Our target is a bacterial protein containing a DUF86 domain. The site we are looking at is a mostly helical surface, where the hydrophobic side chains of phenylalanine, isoleucine and valine lie among charged residues, with an aromatic loop along one edge.

Here is the target's sequence: MTAIHMEKIYNKFKDIRESIERLRQFAAMPRAEFLKDRDSQDIAGFRLIVATEAAIDTCLHVAAKNLNQVPEGYAGCFKLLGEHHLIDQAVASRLAKMARFRNLLVHRYWEIDYGRMYDIITGDDLADLEIFMKQIGRLFDSAS

And here is the starting design, a minibinder of 64 residues: DSSYGFTRFIIYKAASLLSFYQNTGDEDAPIIREELEKIKDFMKKNNNPAFKEVIEYIEYVLSN

In silico complex, binder last:
């Protein structure tokens, strides 16, 4: 992996970390308050898109570079990396679900279940993004 | 109701443009940058707290 590719990956990781930090502020809100606060919902949705897009971009790069494969869709990318044991399969499965939720945010924003969004923000999905970054980072450390 | 739809449309349009900008080649980047500047200028004229967050992220992306 060239230094330029590693720099682009670490810039994606910065986007993920900053978005997680912001999302955890919404996780501190009581559920009932989040479900009534349109501004919080809109900001959290935007930050989920940013984090998920950055994770997807990283995943696609690894699939092409390390596996020489083009996965079927965004969710398929995480599943592919899990099948090849580049990330934990449980993490891969949950990130694939988050990628499908990202598609709802972008393409069907009028049908969003904000209770589900709150569950993503307060559950294990943000930690899965951190685990993803750690496991992907080890691939580049090993190659150097 | 319709103001909620319009706000979310603008935010998610900006998210789509940002995705295109960060994944496009140098040839197309100026066109997408122009669209990002236009949507940013529109959001600046509207006093909406969610727009402030999106504007800050657009500025971050365009400065890199």
């Amino acid at each position: 992996m060239t230094a330029i590719h590693m720099e682009k990956i670490y810039n994606k990781f910065k986007d993920i970390r900053e978005s997680i930090e912001r999302l955890r502020q919404f996780a501190a809100m009581p559920r009932a308050e989040f479900l009534k606060d349109r501004d919080s919902q809109d900001i959290a949705g935007f930050r989920l898109i940013v984090a998920t897009e950055a994770a997807i971009d990283t995943c696609l790069h690894v699939a092409a570079k390390n596996l020489n494969q083009v996965p079927e869709g965004y969710a398929g990318c995480f599943k592919l990396l899990g099948e090849h044991h580049l990330i934990d399969q449980a993490v891969a499965s949950r990130l694939a679900k988050m990628a499908r939720f990202r598609n709802l945010l972008v393409h069907r924003y009028w049908e969003i279940d904000y209770g589900r969004m709150y569950d993503i923000i307060t559950g294990d999905d943000l930690a899965d993004l951190e685990i993803f970054m750690k496991q992907i980072g080890r691939l580049f450390d090993s190659a150097s | 109701d319709s103001s909620y739809g319009f706000t979310r449309f603008i935010i998610y349009k900006a998210a789509s443009l940002l995705s295109f900008y960060q994944n496009t080649g140098d040839e197309d980047a100026p066109i997408i940058r122009e669209e990002l500047e236009k949507i940013k200028d529109f959001m600046k004229k509207n006093n909406n707290p969610a727009f402030k967050e999106v504007i800050e992220y657009i500025e971050y992306v365009l400065s890199n």

The binder meets the target mainly through its first and third helices. Every structure and outcome you will hear about is computed, and none is measured. We compare each variant with the best design so far, which we call the parent.

We begin in the binder's first helix, changing alanine 15 to glutamate. With this substitution, the predicted affinity falls sharply. Ala15 rests against the target's Phe46 and Ile49, whereas the variant has no reliable docked position. The likely reason is that a longer, charged side chain cannot settle where a methyl group meets a hydrophobic surface.

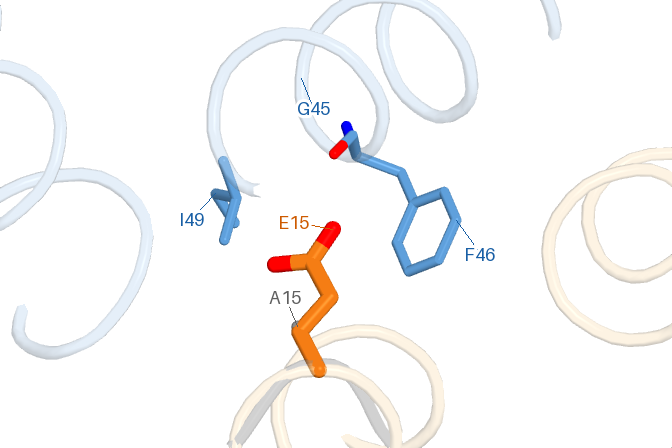
Alanine 15 to glutamate, laid onto the parent's pose near the target's Gly45, Phe46 and Ile49, with the old side chain gray, the new one orange and target residues blue. The close-ups each come from a single predicted structure, whose polar contacts are dashed; only those that persist from model to model count as bonds in the text.

Changing tyrosine 12 to aspartate leaves the binder's modelled hold on the target looser. The tyrosine lies against the target's Ile49 and Tyr109, and with aspartate the complex can no longer be placed with confidence. A short carboxylate is presumably a poor stand-in for that broad ring.

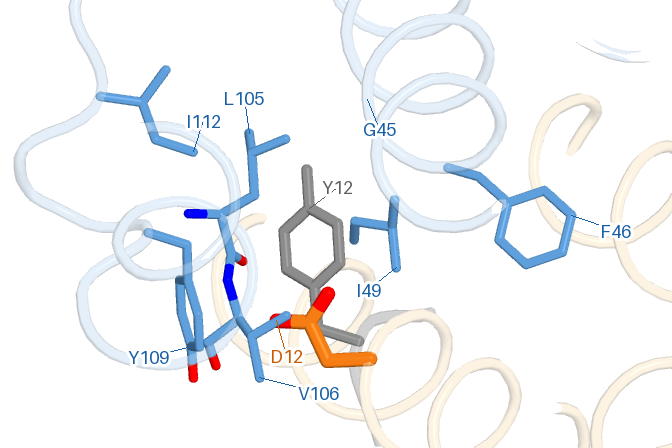
Tyrosine 12 to aspartate, with target residues including Ile49, Leu105 and Tyr109.

The variant taking asparagine 23 to tyrosine behaves, in prediction, as a weaker binder. Asn23 makes a hydrogen bond to the target's Asp57. Tyrosine touches the target's Asp57 and Lys12 but loses that bond, which may matter more than the added contact, even though the binder's Tyr12 now also reaches the target's Leu105.

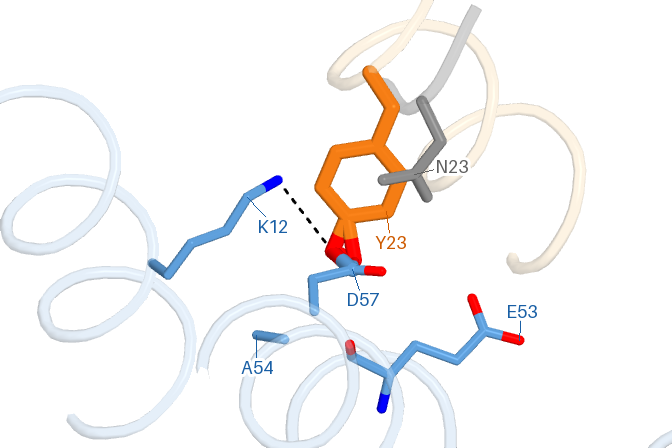
Asparagine 23 to tyrosine, near the target's Lys12, Glu53, Ala54 and Asp57.

Now we pair asparagine 23 to histidine with tyrosine 57 to arginine, and the predicted effect on binding is positive. His23 keeps the hydrogen bond to the target's Asp57 and also packs against it. In the third helix, Arg57 replaces tyrosine's hydrogen bond to the target's Asp15 with a salt bridge, while still lying against the target's Phe46 and Val50. Elsewhere, the binder's Tyr12 gains the target's Leu105, and its Arg8 is no longer close to the like charge of the target's Arg38. We cannot divide the credit, and both substitutions go into the new parent.

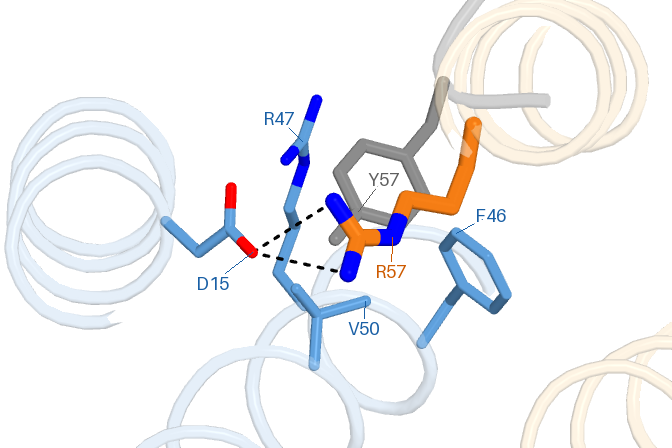
Tyrosine 57 to arginine, with the target's Asp15, Phe46, Arg47 and Val50.

With tyrosine 12 to phenylalanine and serine 63 to alanine introduced together, the computed affinity drops. Phe12 keeps the target's Ile49, Tyr109 and Ile112, but trades Leu105 for Gly45. Position 63 has no lasting contact with the target in either form, so suspicion falls on position 12, although this pair cannot prove it.

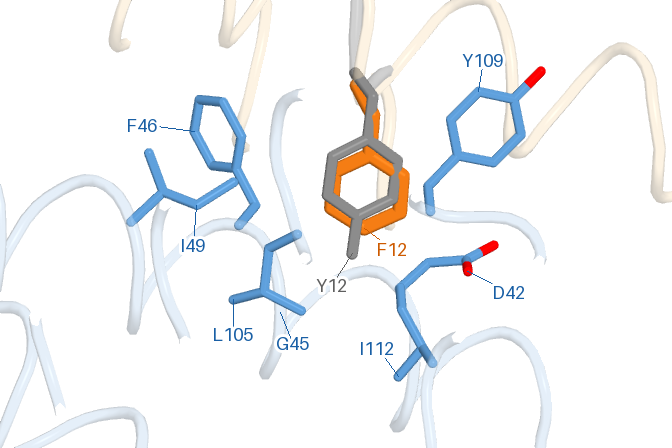
Tyrosine 12 to phenylalanine, among target residues including Gly45, Ile49, Leu105 and Tyr109.

Combining aspartate 1 to isoleucine with leucine 18 to glutamate leaves the predicted hold much looser. In the parent, Asp1 only grazes the target's Arg38, while Leu18 sits against the target's Phe46. The variant yields no dependable complex. Putting a charge beside that phenylalanine is the more plausible culprit, but the two substitutions are not separated.

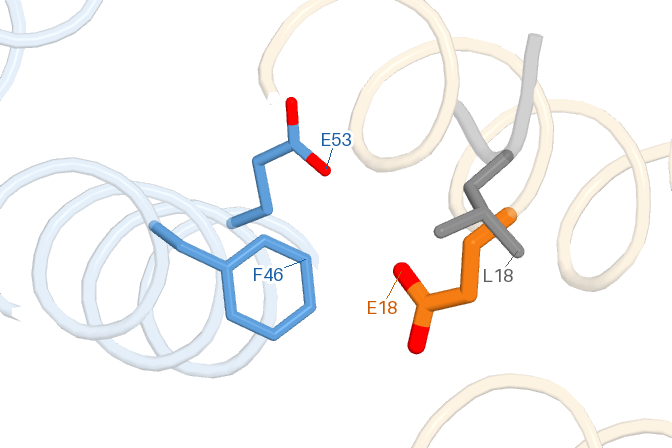
Leucine 18 to glutamate, with the target's Phe46 and Glu53.

The variant with tyrosine 12 to phenylalanine alone is modelled as a poorer binder. Again the ring gains the target's Gly45 and loses Leu105, and a new salt bridge from the binder's Asp1 to the target's Arg38 does not make up the difference. So removing the hydroxyl is enough to do harm in this parent, perhaps because the ring no longer reaches the leucine.

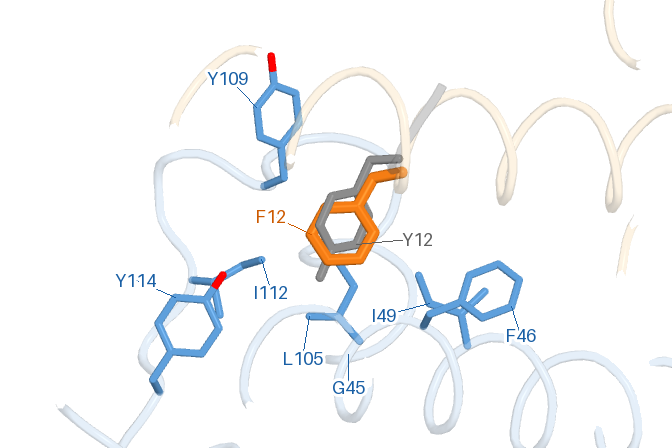
Tyrosine 12 to phenylalanine, with target residues including Gly45, Leu105, Tyr109 and Ile112.

In the third helix, the computed effect of alanine 50 to valine is favorable. Alanine only brushes the target's Asp39, Asp42 and Ile43, whereas valine packs against Asp39 and Ile43, apparently filling a small gap. Its neighbors adjust: the binder's Pro49 leaves the target's Asp39, and its Glu53 shifts its packing from the target's Ile43 to Arg22. Val50 is carried forward.

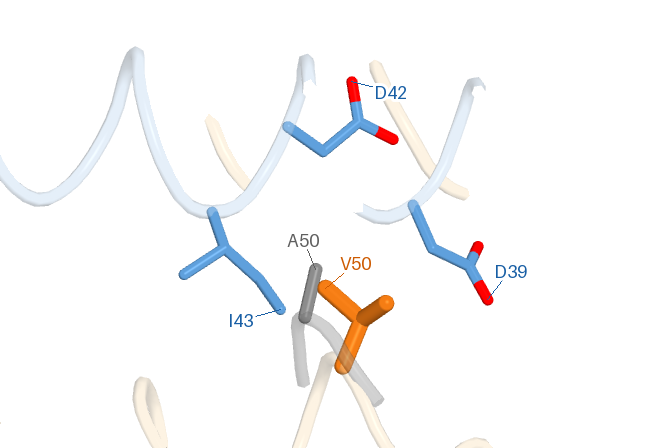
Alanine 50 to valine, beside the target's Asp39, Asp42 and Ile43.

When we introduce alanine 15 to glutamate together with leucine 18 to alanine, the predicted affinity falls steeply. Both original residues touch the target's Phe46, Ala15 also touches Ile49, and the variant finds no trustworthy pose. Glu15 was already very damaging alone, so we learn little about what shortening Leu18 costs.

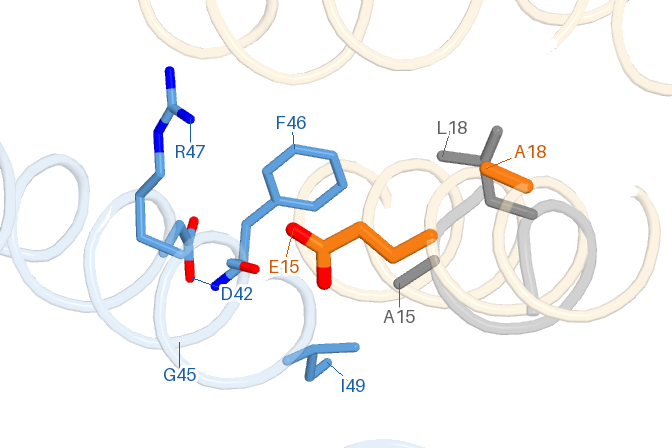
Alanine 15 to glutamate and leucine 18 to alanine, laid onto the parent's pose near target residues including Phe46 and Ile49.

Changing serine 3 to proline leaves the modelled hold about as it was. Neither residue makes a steady contact from the binder's opening loop, which fits the lack of an effect. The parent keeps its serine.

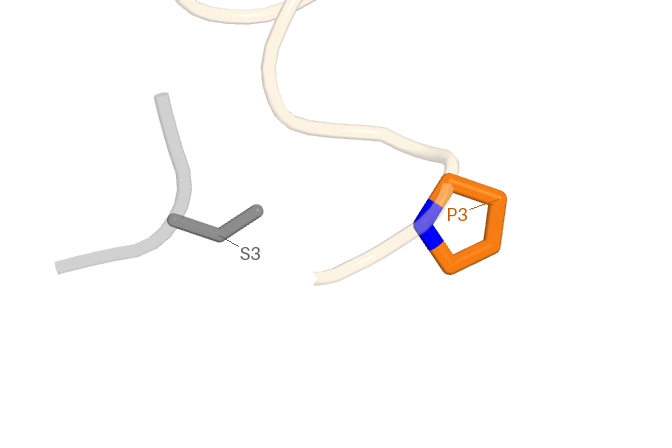
Serine 3 to proline, with the parent laid onto the new pose and no target residue close enough to draw.

The variant taking phenylalanine 9 to aspartate is predicted to be an improved binder. Phe9, in the first helix, packs against the target's Tyr109. Aspartate stays in contact and adds a hydrogen bond to that tyrosine, suggesting that a polar partner serves this spot better than another ring. This variant becomes the parent.

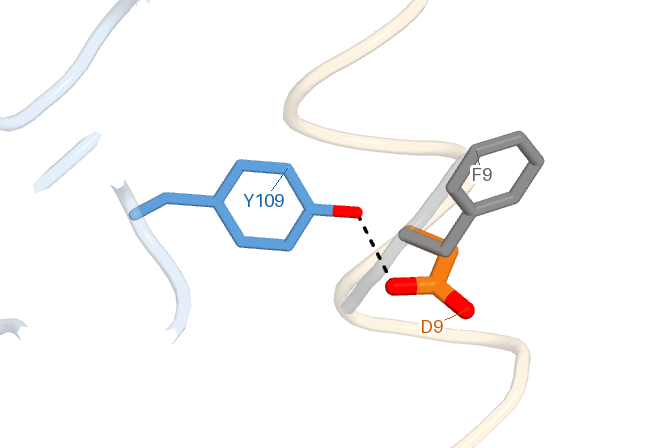
Phenylalanine 9 to aspartate, beside the target's Tyr109.

The predicted effect of valine 50 to lysine is negative. Lysine keeps valine's packing against the target's Asp39 and Ile43 and adds salt bridges to Asp39 and Asp42, so the contacts alone do not explain the loss. Possibly the cost of confining a long, charged side chain and stripping away its water outweighs the ion pairs.

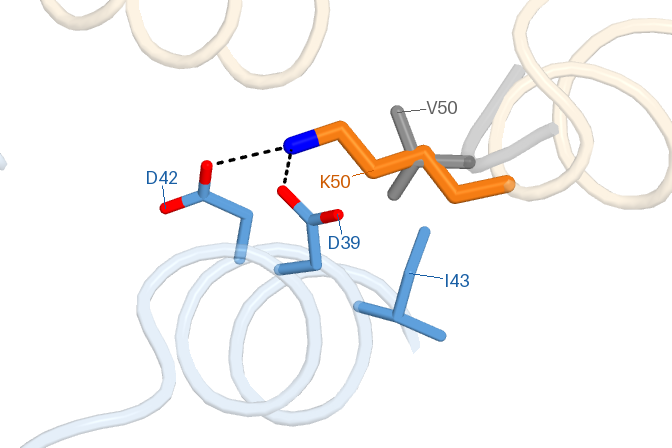
Valine 50 to lysine, with the target's Asp39, Asp42 and Ile43.

With tyrosine 4 to proline and tyrosine 12 to phenylalanine both introduced, the computed affinity holds roughly steady. In the opening loop, Tyr4 touches the target's Trp110, while Pro4 touches Arg38 instead. Phe12 now adds the target's Gly45 without giving up Leu105, which fits the idea that reaching the leucine matters. We cannot tell whether the proline or the changes accumulated in the parent make phenylalanine tolerable here. Neither substitution is kept.

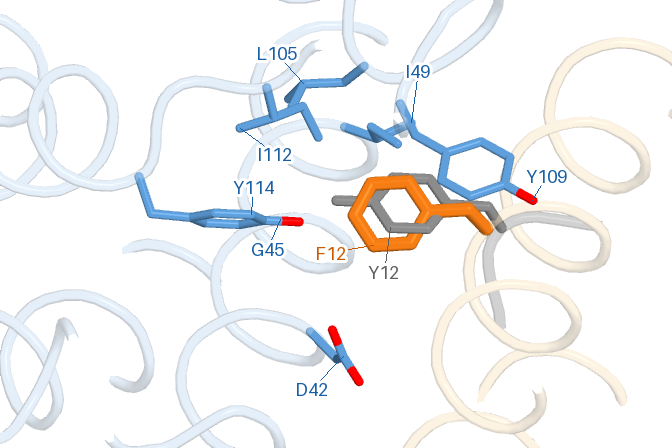
Tyrosine 12 to phenylalanine, among target residues including Gly45, Ile49, Leu105 and Ile112.

Changing arginine 57 to leucine leaves the predicted hold far looser. Arginine pairs with the target's Asp15 and lies along the target's Phe46 and Val50, while the leucine variant has no convincing placement. Leucine could offer hydrophobic surface, but unlike tyrosine or arginine it cannot bond to Asp15, and that is probably what is missing.

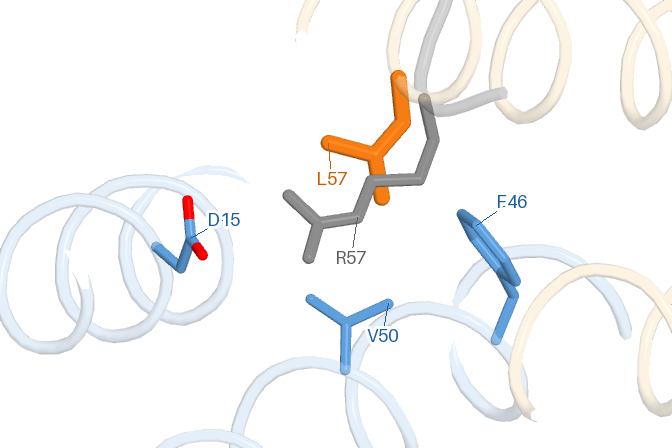
Arginine 57 to leucine, with the target's Asp15, Phe46 and Val50.

The variant taking isoleucine 31 to glutamate behaves, in the model, as a binder equivalent to its parent. This position is in the second helix, and neither side chain makes sustained contact with the target, so even a new charge seems to matter little to the interface. Ile31 stays.

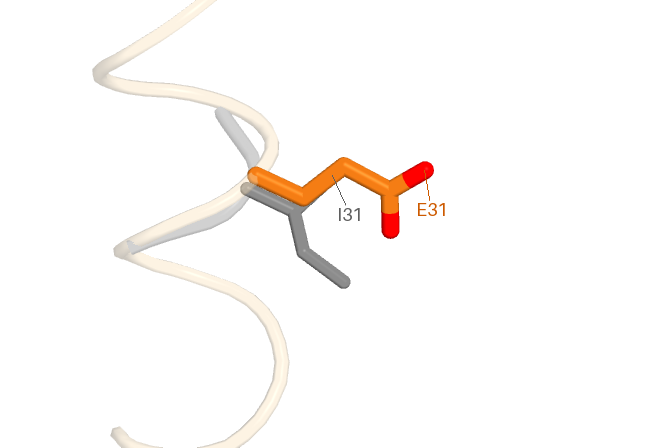
Isoleucine 31 to glutamate, with no target residue near enough to draw.

The computed effect of arginine 8 to glutamine is strongly negative. From the first helix, Arg8 forms a salt bridge with the target's Asp42, hydrogen bonds to Gln41 and Tyr114, and packs against Tyr109 and Tyr114. Glutamine retains the Tyr114 bond and the Tyr109 contact, but loses Asp42 and Gln41. It appears to take both the reach and the charge of arginine to tie this group together.

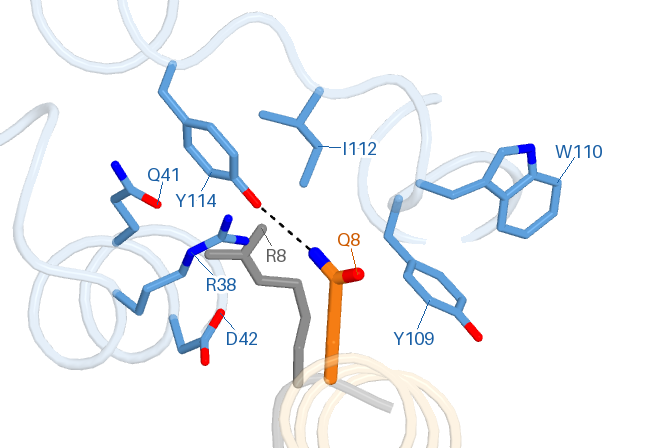
Arginine 8 to glutamine, with target residues including Gln41, Asp42, Tyr109 and Tyr114.

With tyrosine 12 to methionine and valine 50 to methionine introduced, the predicted affinity drops a long way. Met12 touches only the target's Tyr109, abandoning Ile49, Leu105 and Ile112. Met50 keeps the target's Asp39 and Ile43 and adds Asp42. The lost ring is the more obvious explanation, but lysine has already shown that a longer residue at position 50 can hurt, so both may contribute.

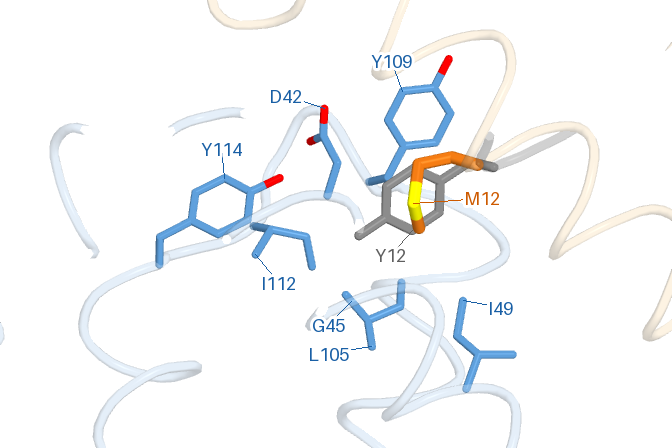
Tyrosine 12 to methionine, with target residues including Ile49, Leu105, Tyr109 and Ile112.

Changing serine 16 to aspartate leaves the modelled hold much weaker. From the first helix, serine scarcely meets the target's Val106, while aspartate presses against it. A carboxylate on a hydrophobic side chain may pay heavily for the water it loses, although this contact gives only a thin explanation for so large a drop.

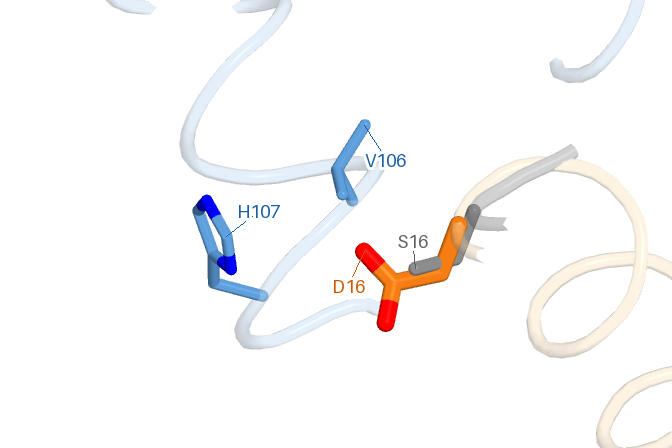
Serine 16 to aspartate, near the target's Val106 and His107.

Our best design, then, carries phenylalanine 9 to aspartate, asparagine 23 to histidine, alanine 50 to valine and tyrosine 57 to arginine. It is predicted to bind far better than the starting design, and its interface is modelled with confidence.

Here is its sequence: DSSYGFTRDIIYKAASLLSFYQHTGDEDAPIIREELEKIKDFMKKNNNPVFKEVIERIEYVLSN

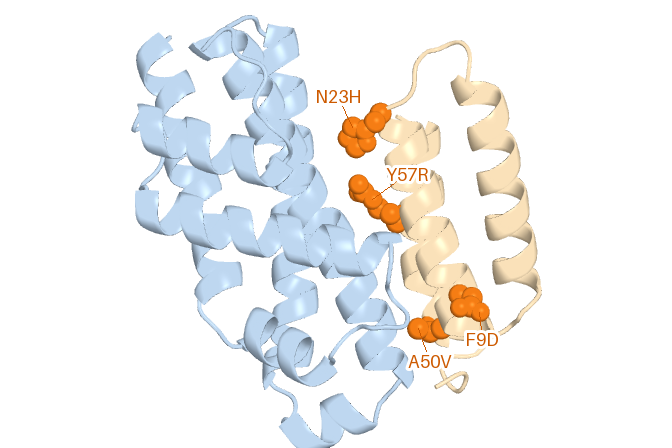
The final complex, with the target pale blue, the binder pale orange and the side chains that differ from the start as orange spheres.

So what does this target want? The predictions favor nonpolar cover for its Phe46 and Ile49, supplied by the binder's small Ala15 along with Ile11, Leu18 and Val54, though Ile11 and Val54 were never varied. They favor an aromatic ring at binder position 12 that reaches the target's Leu105, most dependably tyrosine, and a compact valine at binder position 50 against the target's Ile43.

Around that center, they favor well-matched polar partners: the binder's Arg8 for the target's Asp42, Asp9 for Tyr109, Arg57 for Asp15, and a hydrogen-bonding residue such as His23 for the target's Asp57. They argue against acidic side chains at binder positions 12, 15 and 16, and probably 18, against giving up the polar contacts at 8, 23 and 57, and against lysine at 50, even with the salt bridges it offers.